Client: What surface does the binder cover on this archaeal PIN domain-containing protein?

Consultant: A largely hydrophobic patch of helices and neighboring loops, edged with polar and charged groups. All structures and binding effects here are model predictions, untested by any assay.

Client: Here is the target: MGMVMSSQAYIIDPTVLLLYFIGNEDAKTVVENIIEEHAYGYILEPMLVELFQKMVEYFGYTVASSRLEAIKNSNIRLINVDFELIRDAGRIKASNPSMPMVYAYMIALAKKFNATIVTADTRFRVSNINIKIEYINIE

And the starting minibinder: MANPNAIMKFLIRQIAKAGDPEAAKELEPLLKESAEVAKKGGKSRKAKREIRKIERKMNKIVREAKAKQ

Predicted structure:
């Protein structure tokens, strides 16, 4: 079995990882595909701050720290902010001034890696930008 | 980021399914209260303070429920 079956790539809204840890099956499918190397997964590293905050609130510091370490040791790629990314996200936000800064960063990464944004945030919508968004249902 | 109320709603269902329906019953009215404060108060400072108080209560219940699992 040497087939390359997929080149699917995801820009992961870290809330998808939170949903994975609390047992959402749709999030589990996406995350397990990445861990099992059937898909690529990228996260903007500073967004892990909010994930860690929520994990501490729901699970306590010890469990939250262990899960953050598991993310660090996984094949999910953590992307640092550099000046190229700042310029790209800044251009997007300049054209969409009301867009949250984090959305602009995720869109810039999606373009850079030719990737689909996976998120549970149904308010994350773009009408003027050619990117793919996959929504995790949490209703 | 995802809607925090939708995440808590899913978490409440998970807690009930994992065998702690009493924690879920305690959480449900708090979540409803938080949503009503957000709807009526919008983004006002007073509404945000009240929502934070409700969220702290819910988070404590969640942590206690998860610790039993």
């Amino acid at each position: 079995m040497g087939m390359v079956m997929s080149s699917q790539a995801y820009i992961i809204d870290p809330t998808v990882l939170l949903l994975y840890f609390i047992g959402n099956e749709d999030a589990k499918t996406v995350v397990e595909n990445i861990i099992e190397e059937h898909a690529y997964g990228y996260i903007l590293e500073p967004m892990l701050v909010e994930l860690f905050q929520k994990m501490v609130e729901y699970f306590g510091y010890t469990v939250a720290s262990s899960r953050l370490e598991a993310i660090k040791n996984s094949n999910i790629r953590l992307i640092n902010v550099d000046f190229e990314l700042i310029r790209d996200a800044g251009r997007i936000k300049a054209s969409n001034p009301s867009m949250p800064m984090v959305y602009a960063y995720m869109i810039a990464l999606a373009k850079k890696f030719n990737a689909t944004i996976v998120t549970a945030d149904t308010r994350f919508r773009v009408s003027n930008i050619n990117i793919k968004i996959e929504y995790i249902n949490i209703e | 980021m995802a809607n925090p109320n939708a995440i808590m709603k899913f978490l409440i269902r998970q807690i009930a399914k994992a065998g702690d329906p009493e924690a879920a019953k305690e959480l449900e009215p708090l979540l409803k209260e938080s949503a009503e404060v957000a709807k009526k108060g919008g983004k006002s400072r007073k509404a945000k303070r009240e929502i934070r108080k409700i969220e702290r209560k819910m988070n404590k219940i969640v942590r206690e429920a998860k610790a039993k699992q």

How do they meet?

Consultant: The binder's N-terminal loop lies by target Thr15, Glu50 and Ala120. Its first helix covers target Leu18, Ile22, Tyr58 and Ile138, and its third runs past target Glu57, Tyr58 and Phe59. Every swap is in the binder, and each variant is compared with the working design, the best so far.

Client: What about Ala6→His with Arg13→Tyr?

Consultant: That comes out far behind in the prediction, with no reliable placement. Ala6 touches target Ile138, and Arg13 hydrogen-bonds to that residue's backbone. Two rings may fit poorly there, but their effects can't be separated.

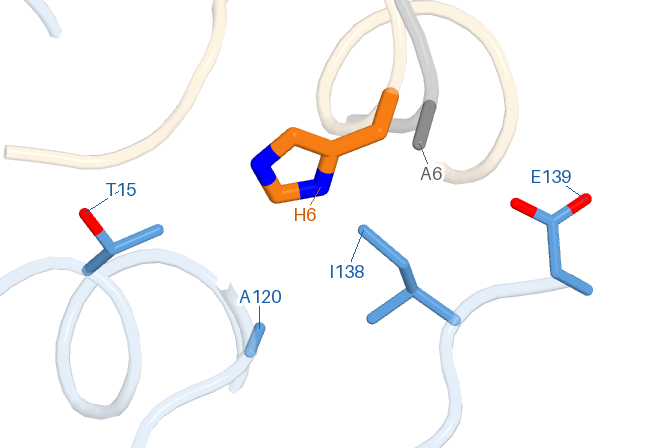
Ala6→His overlaid on the earlier pose near target Ala120 and Ile138, with the old side chain gray, the new orange and target residues blue. Throughout, dashed lines are the polar contacts of just the one model drawn; the text follows the consensus of the predictions, so the two can differ.

Client: Met1→Arg, Ala6→Val and Arg63→Lys?

Consultant: The calculation strongly disfavors them, and the pose is uncertain. Met1 rests against target Thr15 and Glu50, while Arg63 hydrogen-bonds to the target's Glu57 backbone. Lysine keeps the charge but might not reproduce that bond's geometry.

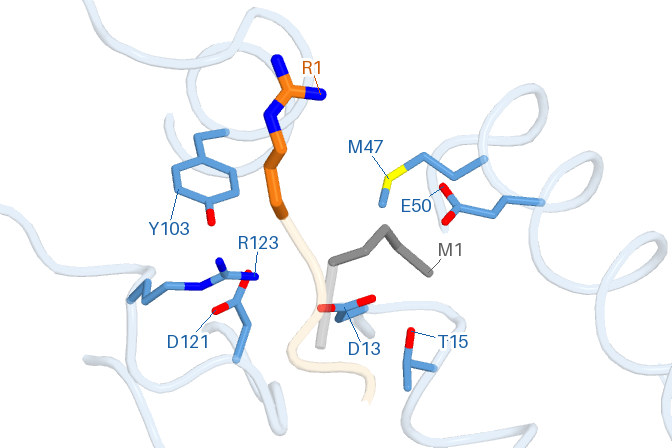
Met1→Arg overlaid on the earlier pose near target Thr15, Glu50 and Arg123.

Client: Met1→Phe with Glu28→Lys?

Consultant: The prediction is about level, so neither is kept. Phe1 retains methionine's contacts, adds target Pro14, Leu18, Leu51 and Lys54, and its backbone hydrogen-bonds to target Asp121 and Arg123. Binder position 28 makes no lasting contact either way. The ring seems to fit, though more contacts bring no clear gain.

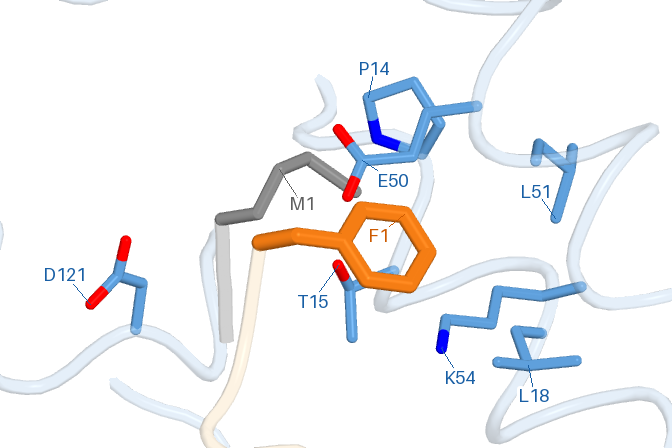
Met1→Phe among target Pro14, Leu18, Leu51 and Lys54.

Client: Ala6→Lys, Met8→Asp and Lys9→Ser?

Consultant: They are predicted to weaken binding greatly, leaving no trustworthy pose. Ala6 and Met8 lie against target Ile138 and Tyr58 respectively, while Lys9 has no regular partner. Putting charges against those largely nonpolar side chains is plausibly costly.

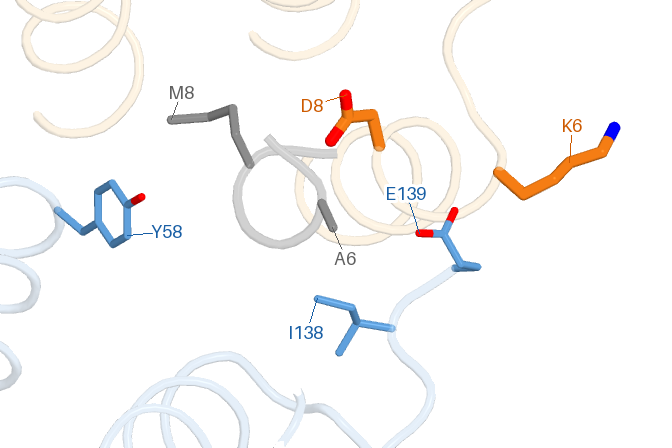
Ala6→Lys and Met8→Asp overlaid on the earlier pose near target Ile138 and Tyr58.

Client: Phe10→Asn, Gln14→Lys and Lys66→Gly?

Consultant: This variant comes out behind in the prediction, its placement unsure. Phe10 covers target Ile22, Gly23 and Asn24, Gln14 grazes target Ile22, and Lys66 meets target Phe59. Asparagine offers less surface than the ring, and glycine may loosen the helix.

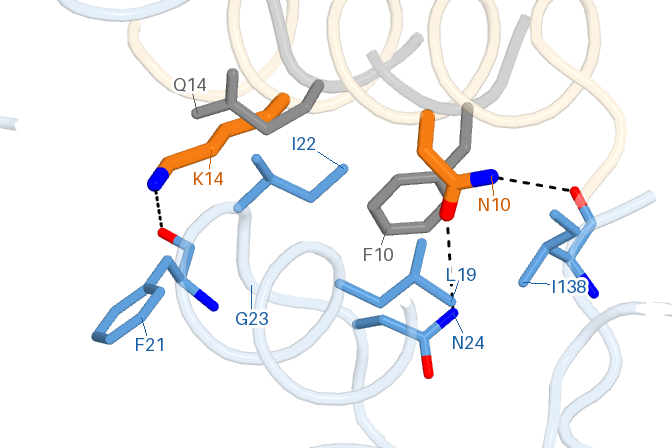
Phe10→Asn and Gln14→Lys near target Ile22, Gly23 and Asn24.

Client: Ala2→Glu, Asn5→Arg and Asn59→Ile?

Consultant: The modelled interface deteriorates sharply, and no dependable pose emerges. Ala2 sits against target Thr15 and Ala120, where a carboxylate might be cramped. Binder Asn59 touches target Glu57 and Tyr58, whereas Asn5 has no stable contact. The cause remains open.

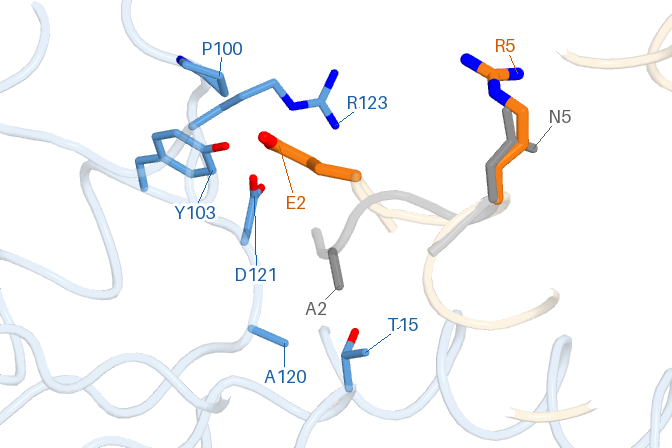
Ala2→Glu and Asn5→Arg overlaid on the earlier pose near target Thr15, Ala120 and Asp121.

Client: Met1→Pro, Val62→Ile and Arg63→Gln?

Consultant: These fall far behind in the prediction, without a convincing pose. Proline lacks Met1's reach toward target Thr15 and Glu50. Val62 and Arg63 both lean on target Tyr58, so extra bulk at one and a shorter chain at the other could upset that fit.

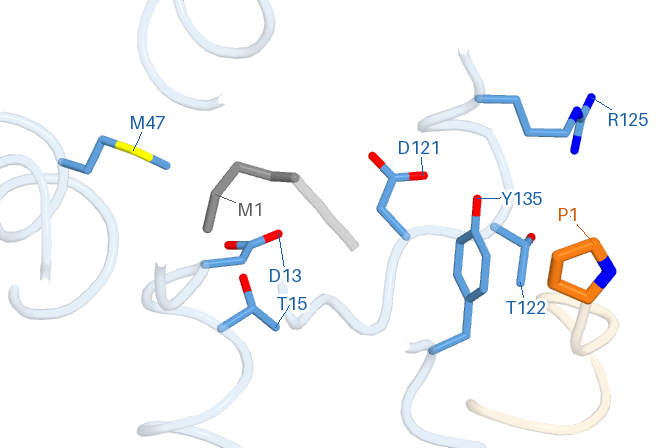
Met1→Pro overlaid on the earlier pose near target Asp13, Thr15 and Asp121.

Client: Ala6→Ile with Leu11→Ile?

Consultant: The pair is heavily disfavored by the calculation, and its position is unresolved. Ala6 meets target Ile138, while Leu11 spans target Ile22 and Tyr58. Both swaps stay hydrophobic, so shape may be the issue, particularly where alanine grows.

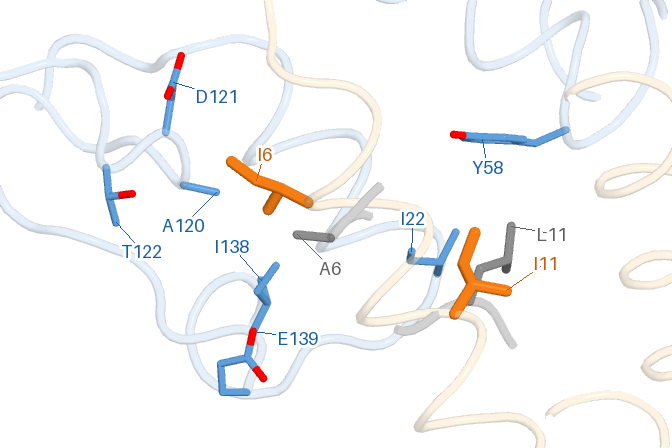
Leu11→Ile and Ala6→Ile near target Ile22, Tyr58 and Ile138.

Client: Phe10→Gln, Leu11→Ile and Lys66→Ala?

Consultant: The modelled interface improves, and this becomes the working design. Where Phe10 covered target Ile22 through Asn24, Gln10 lies against Leu19 and Ile138 and hydrogen-bonds to Asn24. Its methylenes and amide tip seem suited to this polar border. Ile11 keeps leucine's partners, and Ala66 lets go of target Phe59.

Elsewhere, binder Ile7 gains target Tyr58, Gln14 settles against target Ile22, and binder Asn59 bonds to the target's Glu57 backbone. Binder Val62 and Arg63 shift their packing toward target Phe59. No single swap can take the credit, but Ile11's presence here casts suspicion on Ala6→Ile in the previous variant.

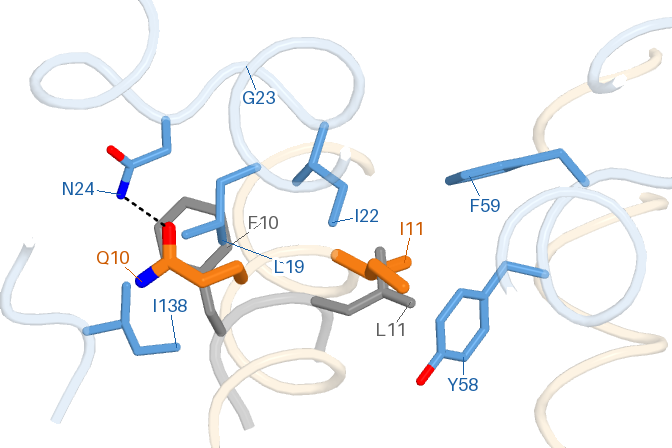
Phe10→Gln and Leu11→Ile among target Leu19, Ile22, Asn24 and Tyr58.

Client: Ala6→Lys, Gln10→Phe and Gly19→Asn?

Consultant: Predicted binding weakens greatly, and the placement becomes unreliable. Phenylalanine can't make Gln10's hydrogen bond to target Asn24, and lysine may again crowd target Ile138. Binder Gly19 lies in a loop with no persistent target contact.

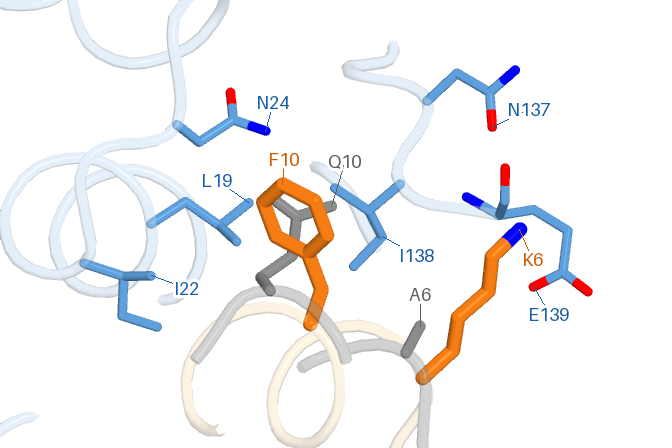
Gln10→Phe and Ala6→Lys overlaid on the earlier pose near target Asn24 and Ile138.

Client: Met1→Asn, Ile7→Leu and Asn59→Ile?

Consultant: The calculation disfavors them. Asn1 makes backbone hydrogen bonds to target Asp121 and Arg123 but loses methionine's packing against target Pro14, Thr15, Glu50 and Lys54. Leu7 keeps target Leu18 and trades Tyr58 for Leu19 and Ile138. Binder Ile59 still touches target Glu57 without the hydrogen bond, and Ala2 leaves target Ala120. Lost packing may outweigh the additions.

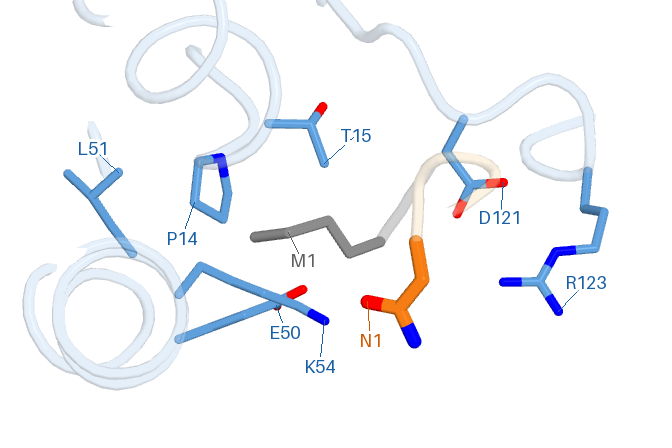
Met1→Asn near target Pro14, Glu50, Asp121 and Arg123.

Client: Ala2→Pro, Ile7→Leu and Arg63→Tyr?

Consultant: The modelled interface deteriorates badly. Pro2 adds target Ile138, but Leu7 holds only target Leu18, and Tyr63 lies against target Phe59 and Gly60 without arginine's bond to the Glu57 backbone. Binder Ile7 and Met8 both touched target Tyr58; neither position does now, though Val62 returns to it. Met1 also loses target Pro14. Uncovering Tyr58 on the first helix's side may matter.

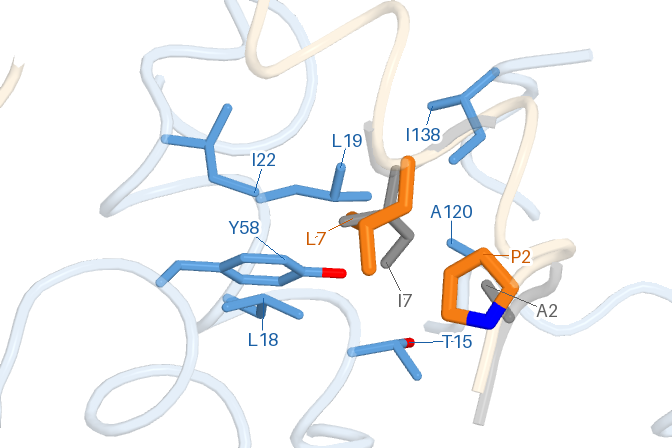
Ile7→Leu and Ala2→Pro near target Thr15, Leu18, Tyr58 and Ile138.

Client: Met8→Ser with Ile11→Met?

Consultant: They come out far behind in the prediction, with the pose in doubt. Both original residues touch target Tyr58, and Ile11 also meets target Ile22. Serine offers little nonpolar surface, and flexible methionine may fill the space less snugly.

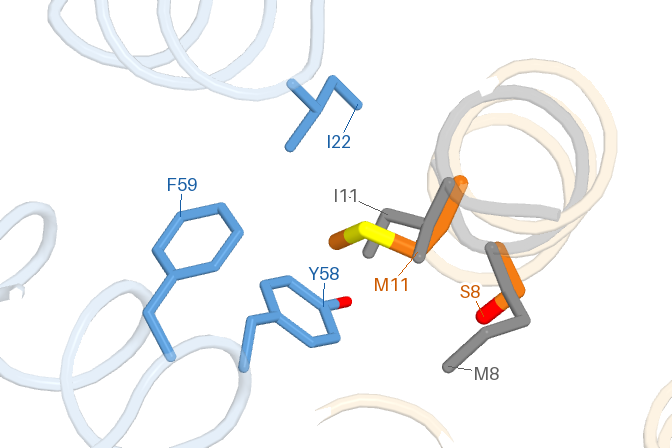
Ile11→Met and Met8→Ser near target Ile22, Tyr58 and Phe59.

Client: Gln10→Asp, Gln14→Met and Arg63→Ala?

Consultant: A large loss of binding is predicted, with no credible pose. Aspartate brings charge where Gln10 meets target Leu19 and Ile138, and alanine can't reproduce arginine's reach to target Glu57. Methionine replaces a polar side chain beside target Ile22 and Gly23. Any could contribute.

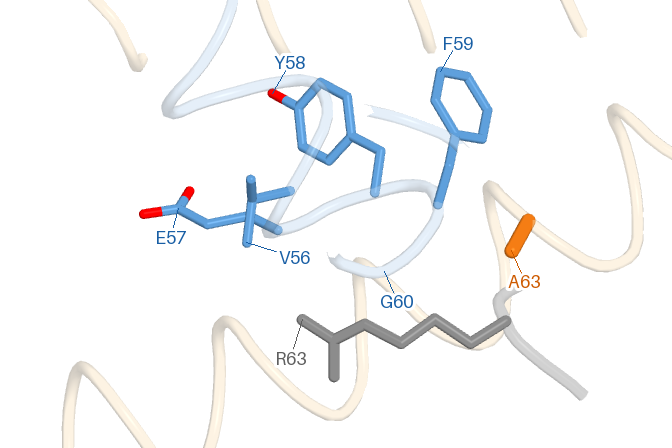
Arg63→Ala near target Glu57, Tyr58 and Phe59.

Client: Ala6→Gly, Gln10→Leu and Val62→Ala?

Consultant: This set is strongly disfavored by the calculation and has no settled placement. Glycine removes the methyl touching target Ile138, leucine lacks the amide that bonds to target Asn24, and alanine offers target Phe59 less surface. Going smaller at binder position 6 is evidently no sure remedy.

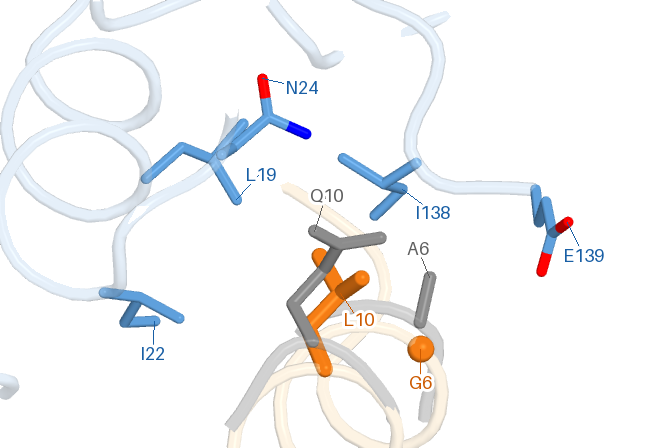
Gln10→Leu and Ala6→Gly near target Leu19, Asn24 and Ile138.

Client: Gln14→His with Pro21→Asn?

Consultant: The modelled interface is essentially unchanged, so the working design stays. Gln14 touches target Ile22 and Gly23; histidine keeps Ile22 and hydrogen-bonds to its backbone, perhaps an even exchange. Binder position 21 has no steady partner before or after.

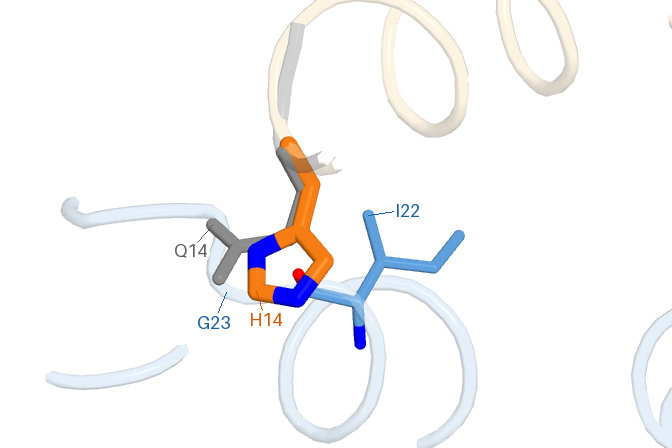
Gln14→His beside target Ile22 and Gly23.

Client: Ala2→Lys, Gln14→Tyr and Arg63→Trp?

Consultant: These are predicted to weaken binding severely, and the pose is unreliable. All add bulk: by target Thr15 and Ala120, by Ile22, and by Glu57 and Phe59, respectively. Crowding is plausible, as is losing arginine's hydrogen bond.

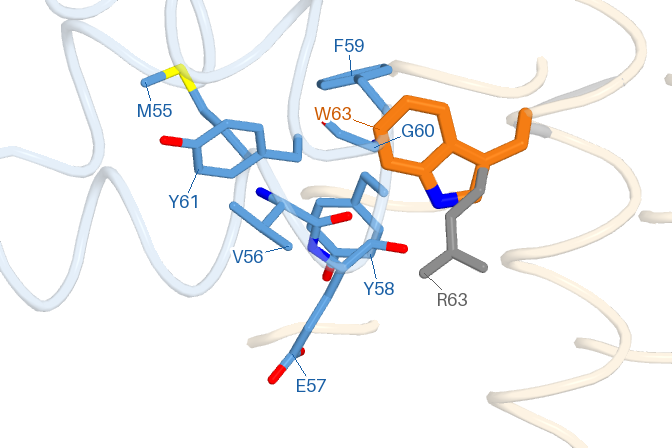
Arg63→Trp overlaid on the earlier pose near target Glu57, Tyr58 and Phe59.

Client: Ile7→Met, Gln14→Asp and Lys17→Arg?

Consultant: The variant lands far behind in the prediction, with no firm placement. Ile7 bridges target Leu18 and Tyr58, Gln14 borders target Ile22, and Lys17 forms a salt bridge with target Glu25. Arginine could preserve that pairing, so altered packing or aspartate's charge seems likelier to be responsible.

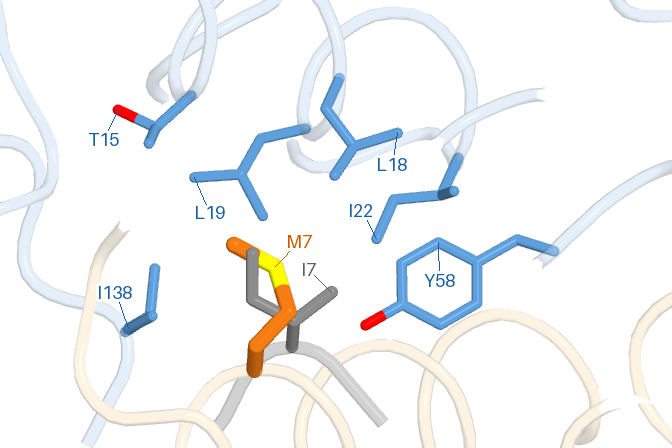
Ile7→Met among target Leu18, Leu19 and Tyr58.

Client: Lys48→Gln with Val62→Ser?

Consultant: The modelled interface improves greatly, and both swaps are kept. Val62 rested against target Phe59; Ser62 instead hydrogen-bonds to the target's Tyr58 backbone. Binder Ile11 gains target Phe59, while Arg63 regains packing with target Glu57 and forms a backbone-to-backbone bond with Tyr58. Binder Asn59 loses its bond to target Glu57.

A small hydroxyl may let the helix sit closer to the exposed backbone at the end of the target's helix. Binder position 48 has no steady contact, so serine is the likelier cause, though it isn't isolated.

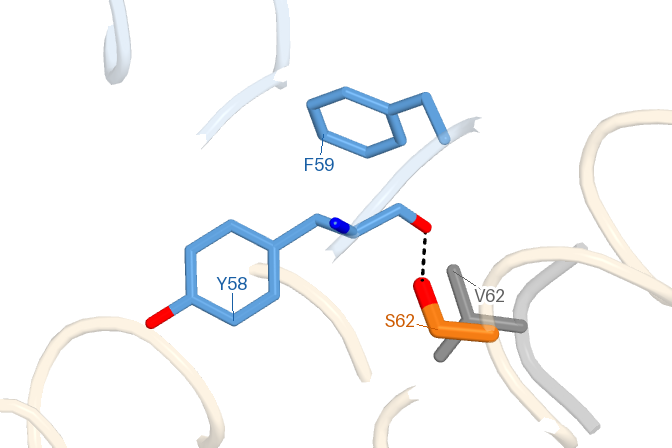
Val62→Ser beside target Tyr58 and Phe59.

Client: Which design is best overall?

Consultant: That last variant, carrying Phe10→Gln, Leu11→Ile, Lys48→Gln, Val62→Ser and Lys66→Ala. It comes out far ahead of the start in the prediction, with a confidently modelled interface.

Its sequence is: MANPNAIMKQIIRQIAKAGDPEAAKELEPLLKESAEVAKKGGKSRKAQREIRKIERKMNKISREAAAKQ

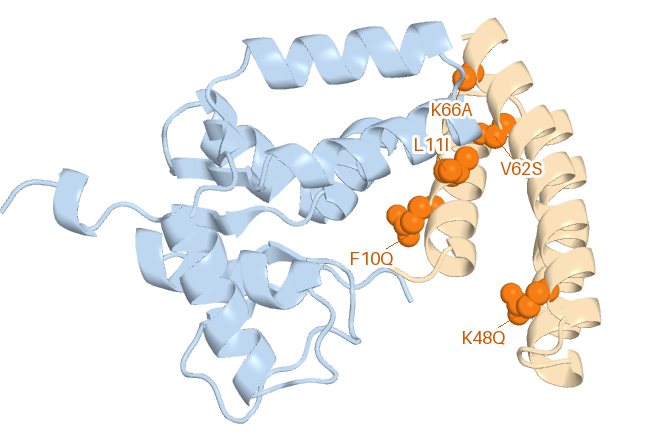
The final complex, with the target pale blue, the binder pale orange and side chains that differ from the start as orange spheres.

Client: So what does this target want from a binder?

Consultant: The predictions favor a hydrophobic center, with binder Ile7, Met8 and Ile11 around target Tyr58 and the isoleucines also reaching target Leu18, Leu19, Ile22 and Phe59. Binder position 1 suits a sizeable nonpolar side chain, methionine or phenylalanine, by target Pro14 and Leu51. Alanines at binder positions 2 and 6 fit against target Ala120 and Ile138.

At the edges, they favor well-placed hydrogen bonds: binder Gln10 to target Asn24, Ser62 to the target's Tyr58 backbone, and Arg63 to its Glu57 and Tyr58 backbone. Binder position 14 accepts glutamine or histidine beside target Ile22.

They argue against enlarging binder Ala2, replacing Ala6 or Arg63, and putting charged or small polar groups into the hydrophobic center. Because the swaps came in groups, those cautions are inferences about individual positions.